Minibinder design against a bacterial antitoxin

A tyrosine on a beta strand is the landmark of this site on the target, a bacterial antitoxin. The starting design, a 94-residue minibinder, pairs its first strand with that strand and also touches the helices on either side. Every structure here is computed, and each statement about binding comes from a prediction of the interface, not from a measurement.

Target sequence: MTTKFIGMKEFRANIATYTKRAKELNVRFVIIKKNVPVLEVYPIDEKEFVLEKLKKDVAKAREQAMEGKVYTQKEILAEFGLS

Starting design: DDDDDYYPIRMRSLNPDIPFEAVFAISKDGKSATVVLVTEDDDGVNVFAAYFDLDNATLDLRFEEKDGKLYLILTTTNKDDGSETEVTFPLTQQ

The two are predicted to dock like this:
Amino acid sequence: MTTKFIGMKEFRANIATYTKRAKELNVRFVIIKKNVPVLEVYPIDEKEFVLEKLKKDVAKAREQAMEGKVYTQKEILAEFGLS
Amino acid sequence: DDDDDYYPIRMRSLNPDIPFEAVFAISKDGKSATVVLVTEDDDGVNVFAAYFDLDNATLDLRFEEKDGKLYLILTTTNKDDGSETEVTFPLTQQ
Repeated sequence: MTTKFIGMKEFRANIATYTKRAKELNVRFVIIKKNVPVLEVYPIDEKEFVLEKLKKDVAKAREQAMEGKVYTQKEILAEFGLS
Repeated sequence: DDDDDYYPIRMRSLNPDIPFEAVFAISKDGKSATVVLVTEDDDGVNVFAAYFDLDNATLDLRFEEKDGKLYLILTTTNKDDGSETEVTFPLTQQ
């Protein structure tokens, strides 16, 4: 996996582009702010995080509630009948 | 091939004073994103999630501090009317 550096301003303006690029090119981006590394962004294996299930659960909640709502773990479990 | 596919991308803090981890699942067509944030405090691991409609919208990210507590803020801006949706994730114990 290749590591590339980008500035925080560039990353902020193009988050979707860089996340897609990280996946497509198998790149770890290190985000720099004032010459200090502050974030790393890289593709992960589906096994490392159960994103597909959580994506579906959040999408269902969005249709019922509203875009832009932050769900806590407790709320996610209650909303999807997991508690 | 699969229109419902997403790009699971980890974003992890390299600042030891702000330990957090997030996963961005951006749809292949770029029209939606699900963000899952994982933090840890004295009570254990916290998971927060939010959904973003990015159809004809942009996404911005910033950090803010209020009263000694840190927050990750994600803002979408609709390209047609400039309306904004702002989502705030706590990064420190509340």

All substitutions are in the binder. Each mutant is built on, and compared with, the working design, the best one up to that point.

Mutant 1. Once D to E at position 4 and L to R at position 14 are in the sequence, predicted affinity is far lower. The model cannot place the complex reliably. Binder D4 has no steady contact, whereas L14 lies against target P37, V38, L39 and E40 and forms a backbone hydrogen bond with V38. A charged arginine on this largely nonpolar patch is the likelier cause.

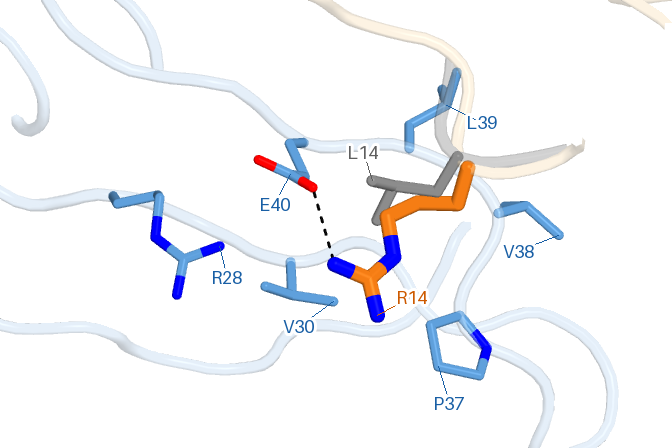
L to R at position 14 near target P37, V38, L39 and E40, with the old side chain gray, the new one orange and target residues blue. Throughout, dashed lines are the polar contacts of just the one model drawn; only those that persist from model to model count as bonds in the text.

Mutant 2. Per the model, E to D at position 21 with V to L at position 36 probably leaves recognition of the target intact. Neither acid makes a steady contact. The larger leucine trades target F49 for L54, one nonpolar partner for another. The starting design remains the working design.

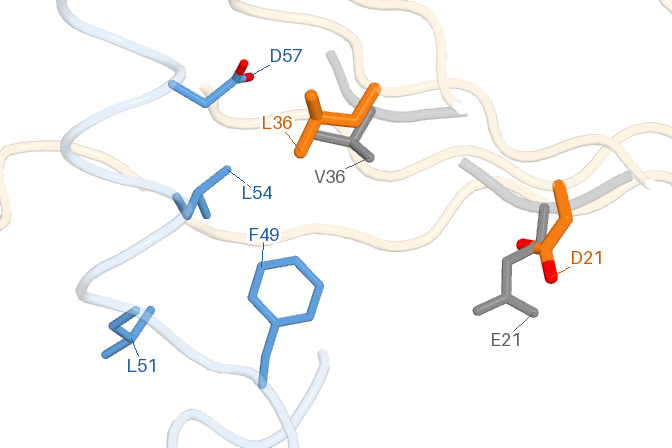
V to L at position 36 and E to D at position 21, with target F49, L51, L54 and D57.

Mutant 3. With A to L at position 22 and V to I at position 45, the binder is expected to bind less tightly. No dependable binding geometry emerges. Binder A22 has no regular partner and V45 only grazes target Q73, so the contacts do not explain the loss.

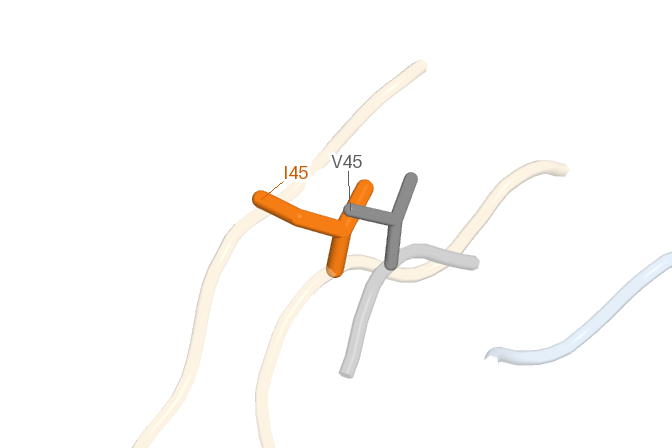
V to I at position 45, with no target residue close enough to draw.

Mutant 4. Once P to K at position 8 and F to K at position 24 are in, predicted affinity drops sharply, and the binder's placement becomes uncertain. Binder P8 rests on target I44 and hydrogen-bonds with it through the backbone, while F24 brushes target I15. Putting a charge in place of a ring beside that nonpolar helix residue may be costly, but the two lysines are not tested separately.

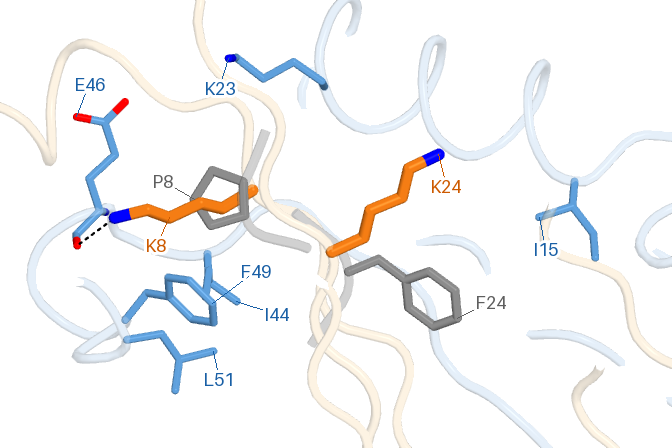
P to K at position 8 and F to K at position 24, with target I15, K23, I44 and E46.

Mutant 5. Per the model, I to V at position 9 with D to E at position 42 probably leaves recognition unchanged. Valine keeps target T19, Y42 and P43 and exchanges K23 for V41, so the smaller branched side chain seems adequate. Binder position 42 stays out of contact, and R10 loses a hydrogen bond to target Y42. Neither substitution is kept.

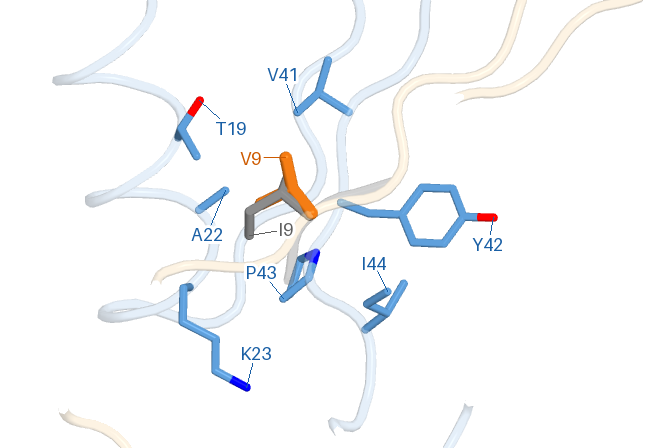
I to V at position 9, with target T19, K23, V41, Y42 and P43.

Mutant 6. With P to K at position 8 and I to L at position 26, the binder is expected to bind about as tightly. Lysine retains the backbone bond to target I44 and adds contact with E52, while leucine keeps target A16 and T19. The binder shifts, gaining some contacts but losing backbone bonds to target Y71 and Q73, and the mutant is not adopted. Lysine is tolerated at position 8, which points to position 24 as the trouble in mutant 4.

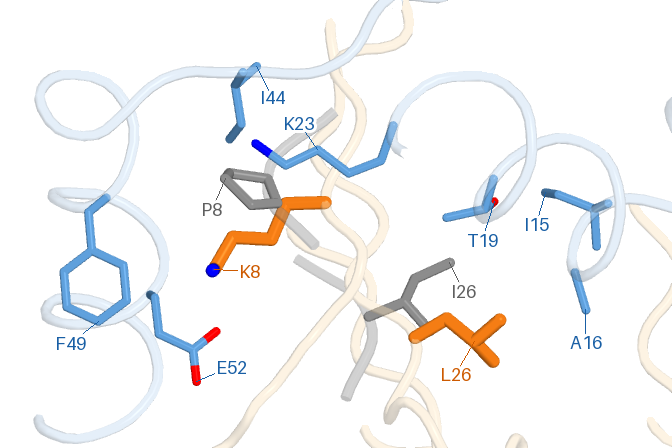
P to K at position 8 and I to L at position 26, with target A16, T19, I44 and E52.

Mutant 7. Once I to V at position 9 and A to L at position 22 are in the sequence, predicted affinity is higher. Valine again reaches target V41, and leucine has no steady target contact. Binder Y7 gains target T19 and E24, and binder D53 no longer sits near the like charge of target E67, though two hydrogen bonds are lost. Each substitution has already appeared without a gain, so the benefit may depend on the pairing. This becomes the working design.

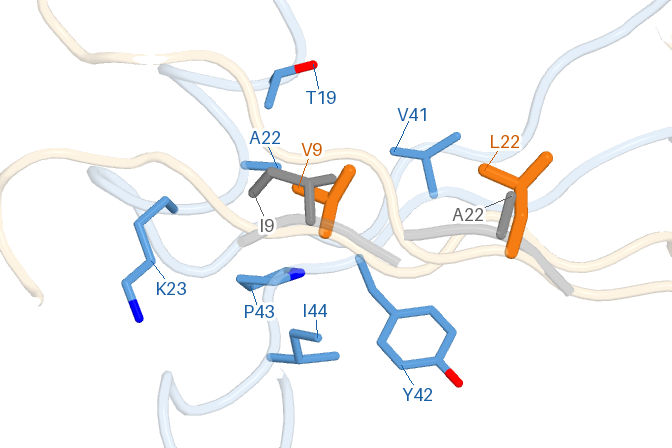
I to V at position 9 and A to L at position 22, with target T19, V41, Y42 and P43.

Mutant 8. Per the model, F to E at position 20 with N to Q at position 46 probably impairs recognition severely. The complex has no trustworthy arrangement. Binder F20 covers target L39, while N46 only skims target Q73. A carboxylate against a leucine is the more plausible problem, since it gives up water with no charge partner in return.

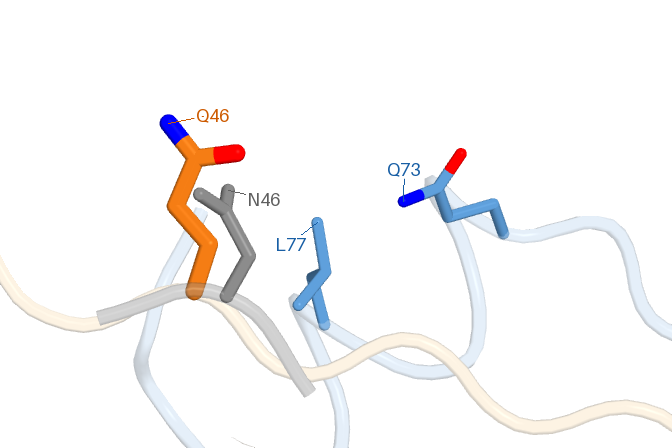
N to Q at position 46, with target Q73 and L77.

Mutant 9. With V to P at position 47 and F to Y at position 63, the binder is expected to bind less tightly. Proline loses valine's contact with target I76 and, lacking an amide hydrogen, may disturb its own strand. Tyrosine leaves target M8 and just reaches K33. The binder moves, and its L22-containing second strand loses the contact between I26 and target T19. Either substitution could be responsible.

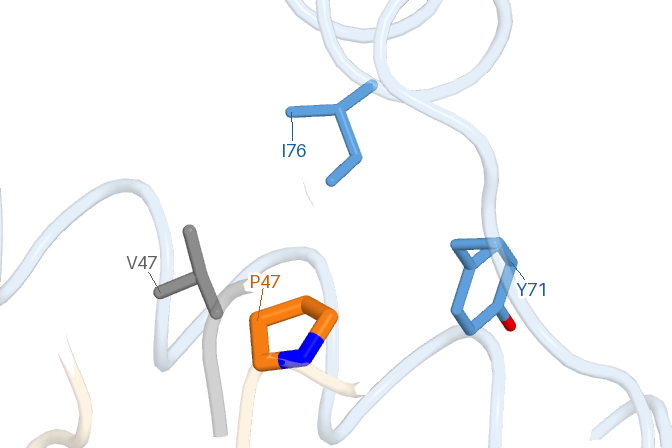
V to P at position 47, with target Y71 and I76 and the old binder laid onto the new pose.

Mutant 10. Once R to K at position 10 and V to T at position 45 are in, predicted affinity is essentially unchanged. Lysine keeps the backbone pairing with target Y42 but gives up contact with I44 and a salt bridge to E48. Threonine loses a hydrogen bond to target Q73. The strand pairing appears to matter more than these extras, and the working design stands.

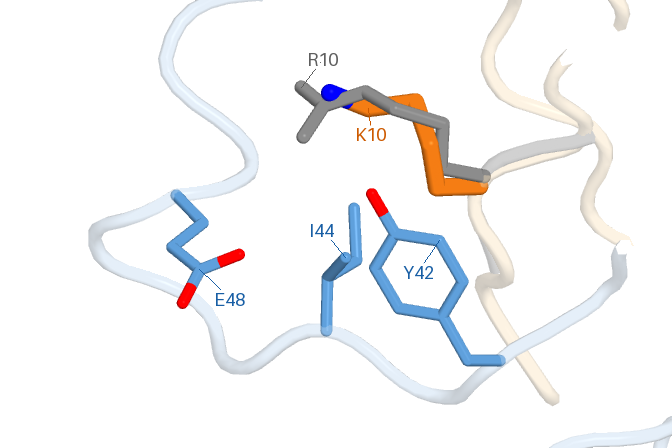
R to K at position 10, with target Y42, I44 and E48.

Mutant 11. Per the model, D to E at position 1 with Y to L at position 6 probably impairs recognition. Binder position 1 has no steady contact either way. Y6 lies against target K55, whereas leucine makes only a glancing contact with target E46, and binder I26 loses target T19. An aromatic ring suits the long lysine chain, so its removal may account for the drop.

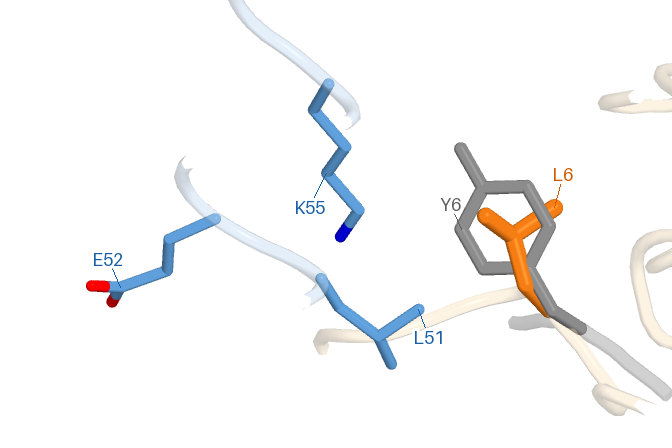
Y to L at position 6, with target L51, E52 and K55.

Mutant 12. With V to D at position 9 and A to I at position 49, the binder is expected to bind far less tightly. The model finds no convincing fit. Binder V9 nestles among target T19, V41, Y42 and P43, where an aspartate would be poorly solvated. Binder A49 shares a backbone bond with target Y71, which a bulkier side chain could also upset.

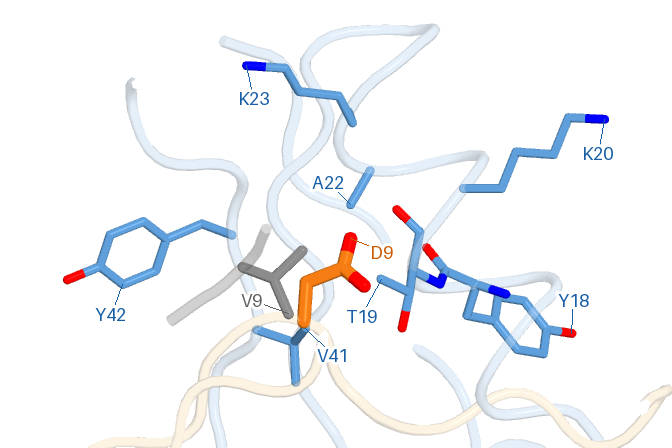
V to D at position 9, laid onto the earlier design's pose, with target T19, K23, V41 and Y42.

Mutant 13. Once I to L at position 26 and L to F at position 61 are in the sequence, predicted affinity rises. Phenylalanine keeps the backbone's hydrogen bond to target R12 and adds contact with M8, F11, R12 and I15, apparently filling a mostly nonpolar surface better than leucine. Binder F63 loses target M8, and L26 holds target A16 but not T19. The contacts favor the new ring as the explanation, although it is not tested alone. Both substitutions are carried forward.

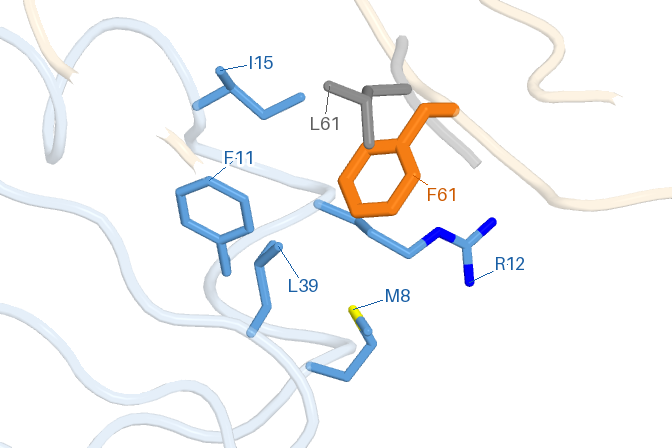
L to F at position 61, with target M8, F11, R12, I15 and L39.

Mutant 14. Per the model, L to M at position 14 with D to S at position 60 probably weakens recognition. Methionine keeps all of leucine's contacts and adds target V30. Serine cannot maintain aspartate's salt bridge with target R12, and as the binder shifts, F61 loses its hydrogen bond to that arginine too. The loosened hold on target R12 is the likelier cause.

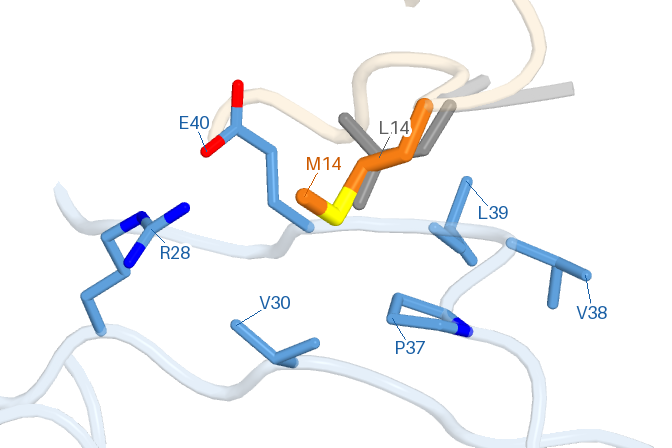
L to M at position 14, with target V30, P37, V38, L39 and E40.

Mutant 15. With L to K at position 26 and A to F at position 49, the binder is expected to bind much less tightly, and its position is unresolved. Lysine brings a charge to where leucine meets target A16. Phenylalanine adds bulk at the backbone bond to target Y71. Both enlargements of binder A49 accompany large losses, but each comes with a new charge elsewhere, so crowding remains a guess.

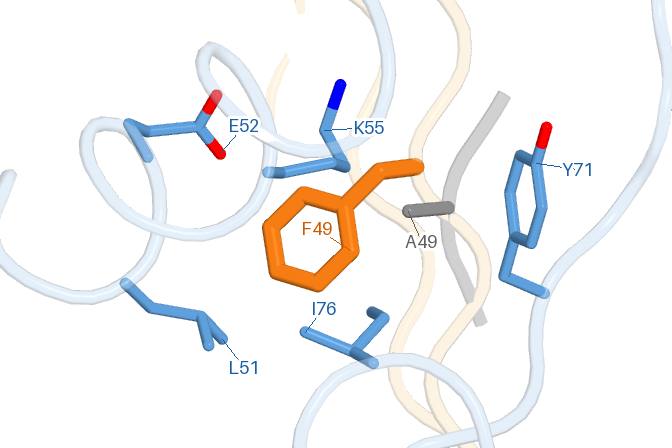
A to F at position 49, laid onto the earlier design's pose, with target K55, Y71 and I76.

Mutant 16. Once V to K at position 9 and V to L at position 47 are in, predicted affinity is far lower, with no reliable docking. Binder V47 touches target Q73 and pairs with its backbone, which leucine could in principle also do. Position 9 is more suspect: isoleucine and valine both fit beside target T19 and Y42, while mutants with either charge there fare very badly.

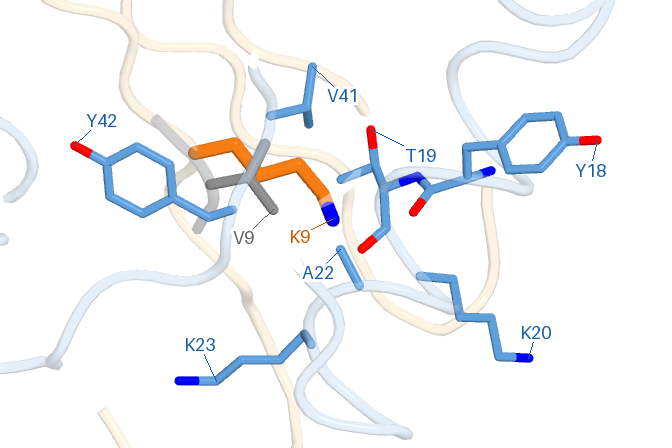
V to K at position 9, laid onto the earlier design's pose, with target T19, K20, K23, V41 and Y42.

Mutant 17. Per the model, M to Q at position 11 with F to L at position 48 probably impairs recognition greatly. The predicted arrangement is too uncertain to read. Binder M11 sits on target F11 and V41, a greasy surface that offers little to glutamine's amide. Binder F48 covers target V70 and T72, so shrinking it may add to the loss.

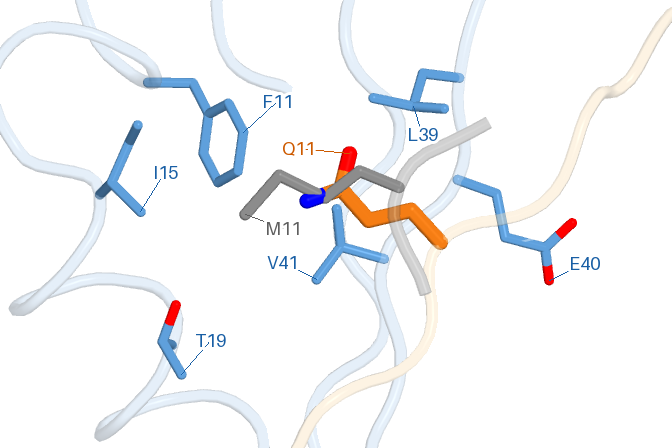
M to Q at position 11, with target F11, I15, L39 and V41.

Mutant 18. With Y to R at position 7 and F to M at position 24, the binder is expected to bind far less tightly. The model settles on no credible complex. Binder Y7 lies along target K20 and K23, which would likely repel an arginine. Binder F24 now rests on target I15 and T19, where flexible methionine may replace the ring poorly.

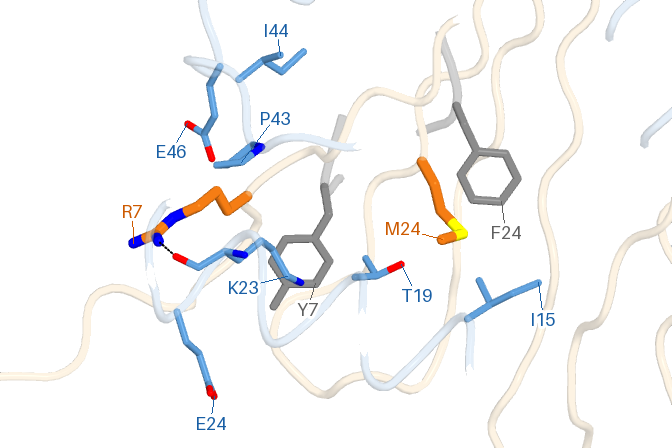
Y to R at position 7 and F to M at position 24, with target I15, T19, K23 and E24.

Mutant 19. Once P to K at position 8 and E to D at position 21 are in the sequence, predicted affinity is higher. The binder shifts. Lysine keeps the backbone bond to target I44 and forms a salt bridge with E46. Aspartate, unlike the glutamate before it, touches target F49 and bridges to K53. Neither bridge appears in mutant 2 or 6, so the gain probably depends on the pairing or on the substitutions adopted since. Both are kept.

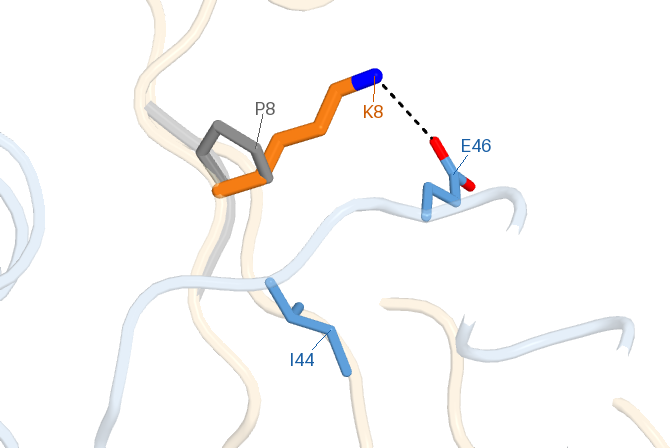
P to K at position 8, with target I44 and E46 and the old binder laid onto the new pose.

Mutant 19 is the best design overall, with a confidently modelled interface and predicted binding far better than at the start. It carries K8, V9, D21, L22, L26 and F61.

Final design: DDDDDYYKVRMRSLNPDIPFDLVFALSKDGKSATVVLVTEDDDGVNVFAAYFDLDNATLDFRFEEKDGKLYLILTTTNKDDGSETEVTFPLTQQ

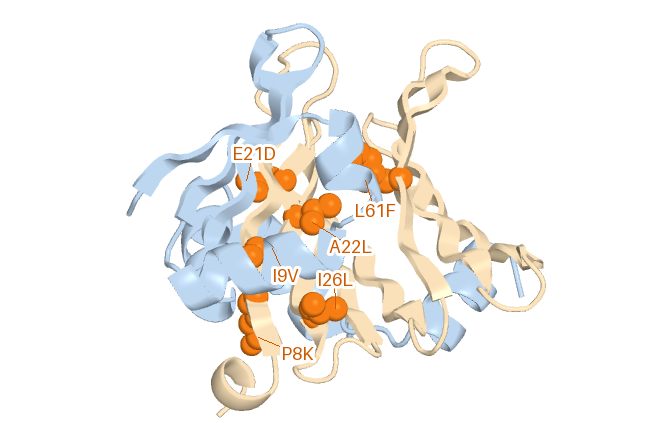
The whole final complex, with the target pale blue, the binder pale orange and side chains that differ from the start as orange spheres.

The predictions favor a binder that pairs along the target's exposed strand, with backbone bonds from binder positions 8, 10, 12 and 14 to target I44, Y42, E40 and V38. Nonpolar side chains fill in beside it: a small branched one at 9, methionine at 11, an aliphatic one at 14 and phenylalanine at 20, together covering target F11, T19, L39 and V41. Along target M8 to T19, they favor aromatic rings at binder 24 and 61 and leucine or isoleucine at 26, with tyrosine at 7 against target K20 and K23.

Charges do best where they have partners: binder D60 with target R12, binder R12 with target E40, binder K8 with target E46 and binder D21 with target K53. Early contacts with target V70 to I76 are absent from the final interface and seem less central. The predictions argue against charges at binder 9, 14, 20, 24 and 26, arginine at 7, a polar residue at 11, bulk at 49 and loss of the acid at 60. Because substitutions come in pairs, each of these preferences is an inference.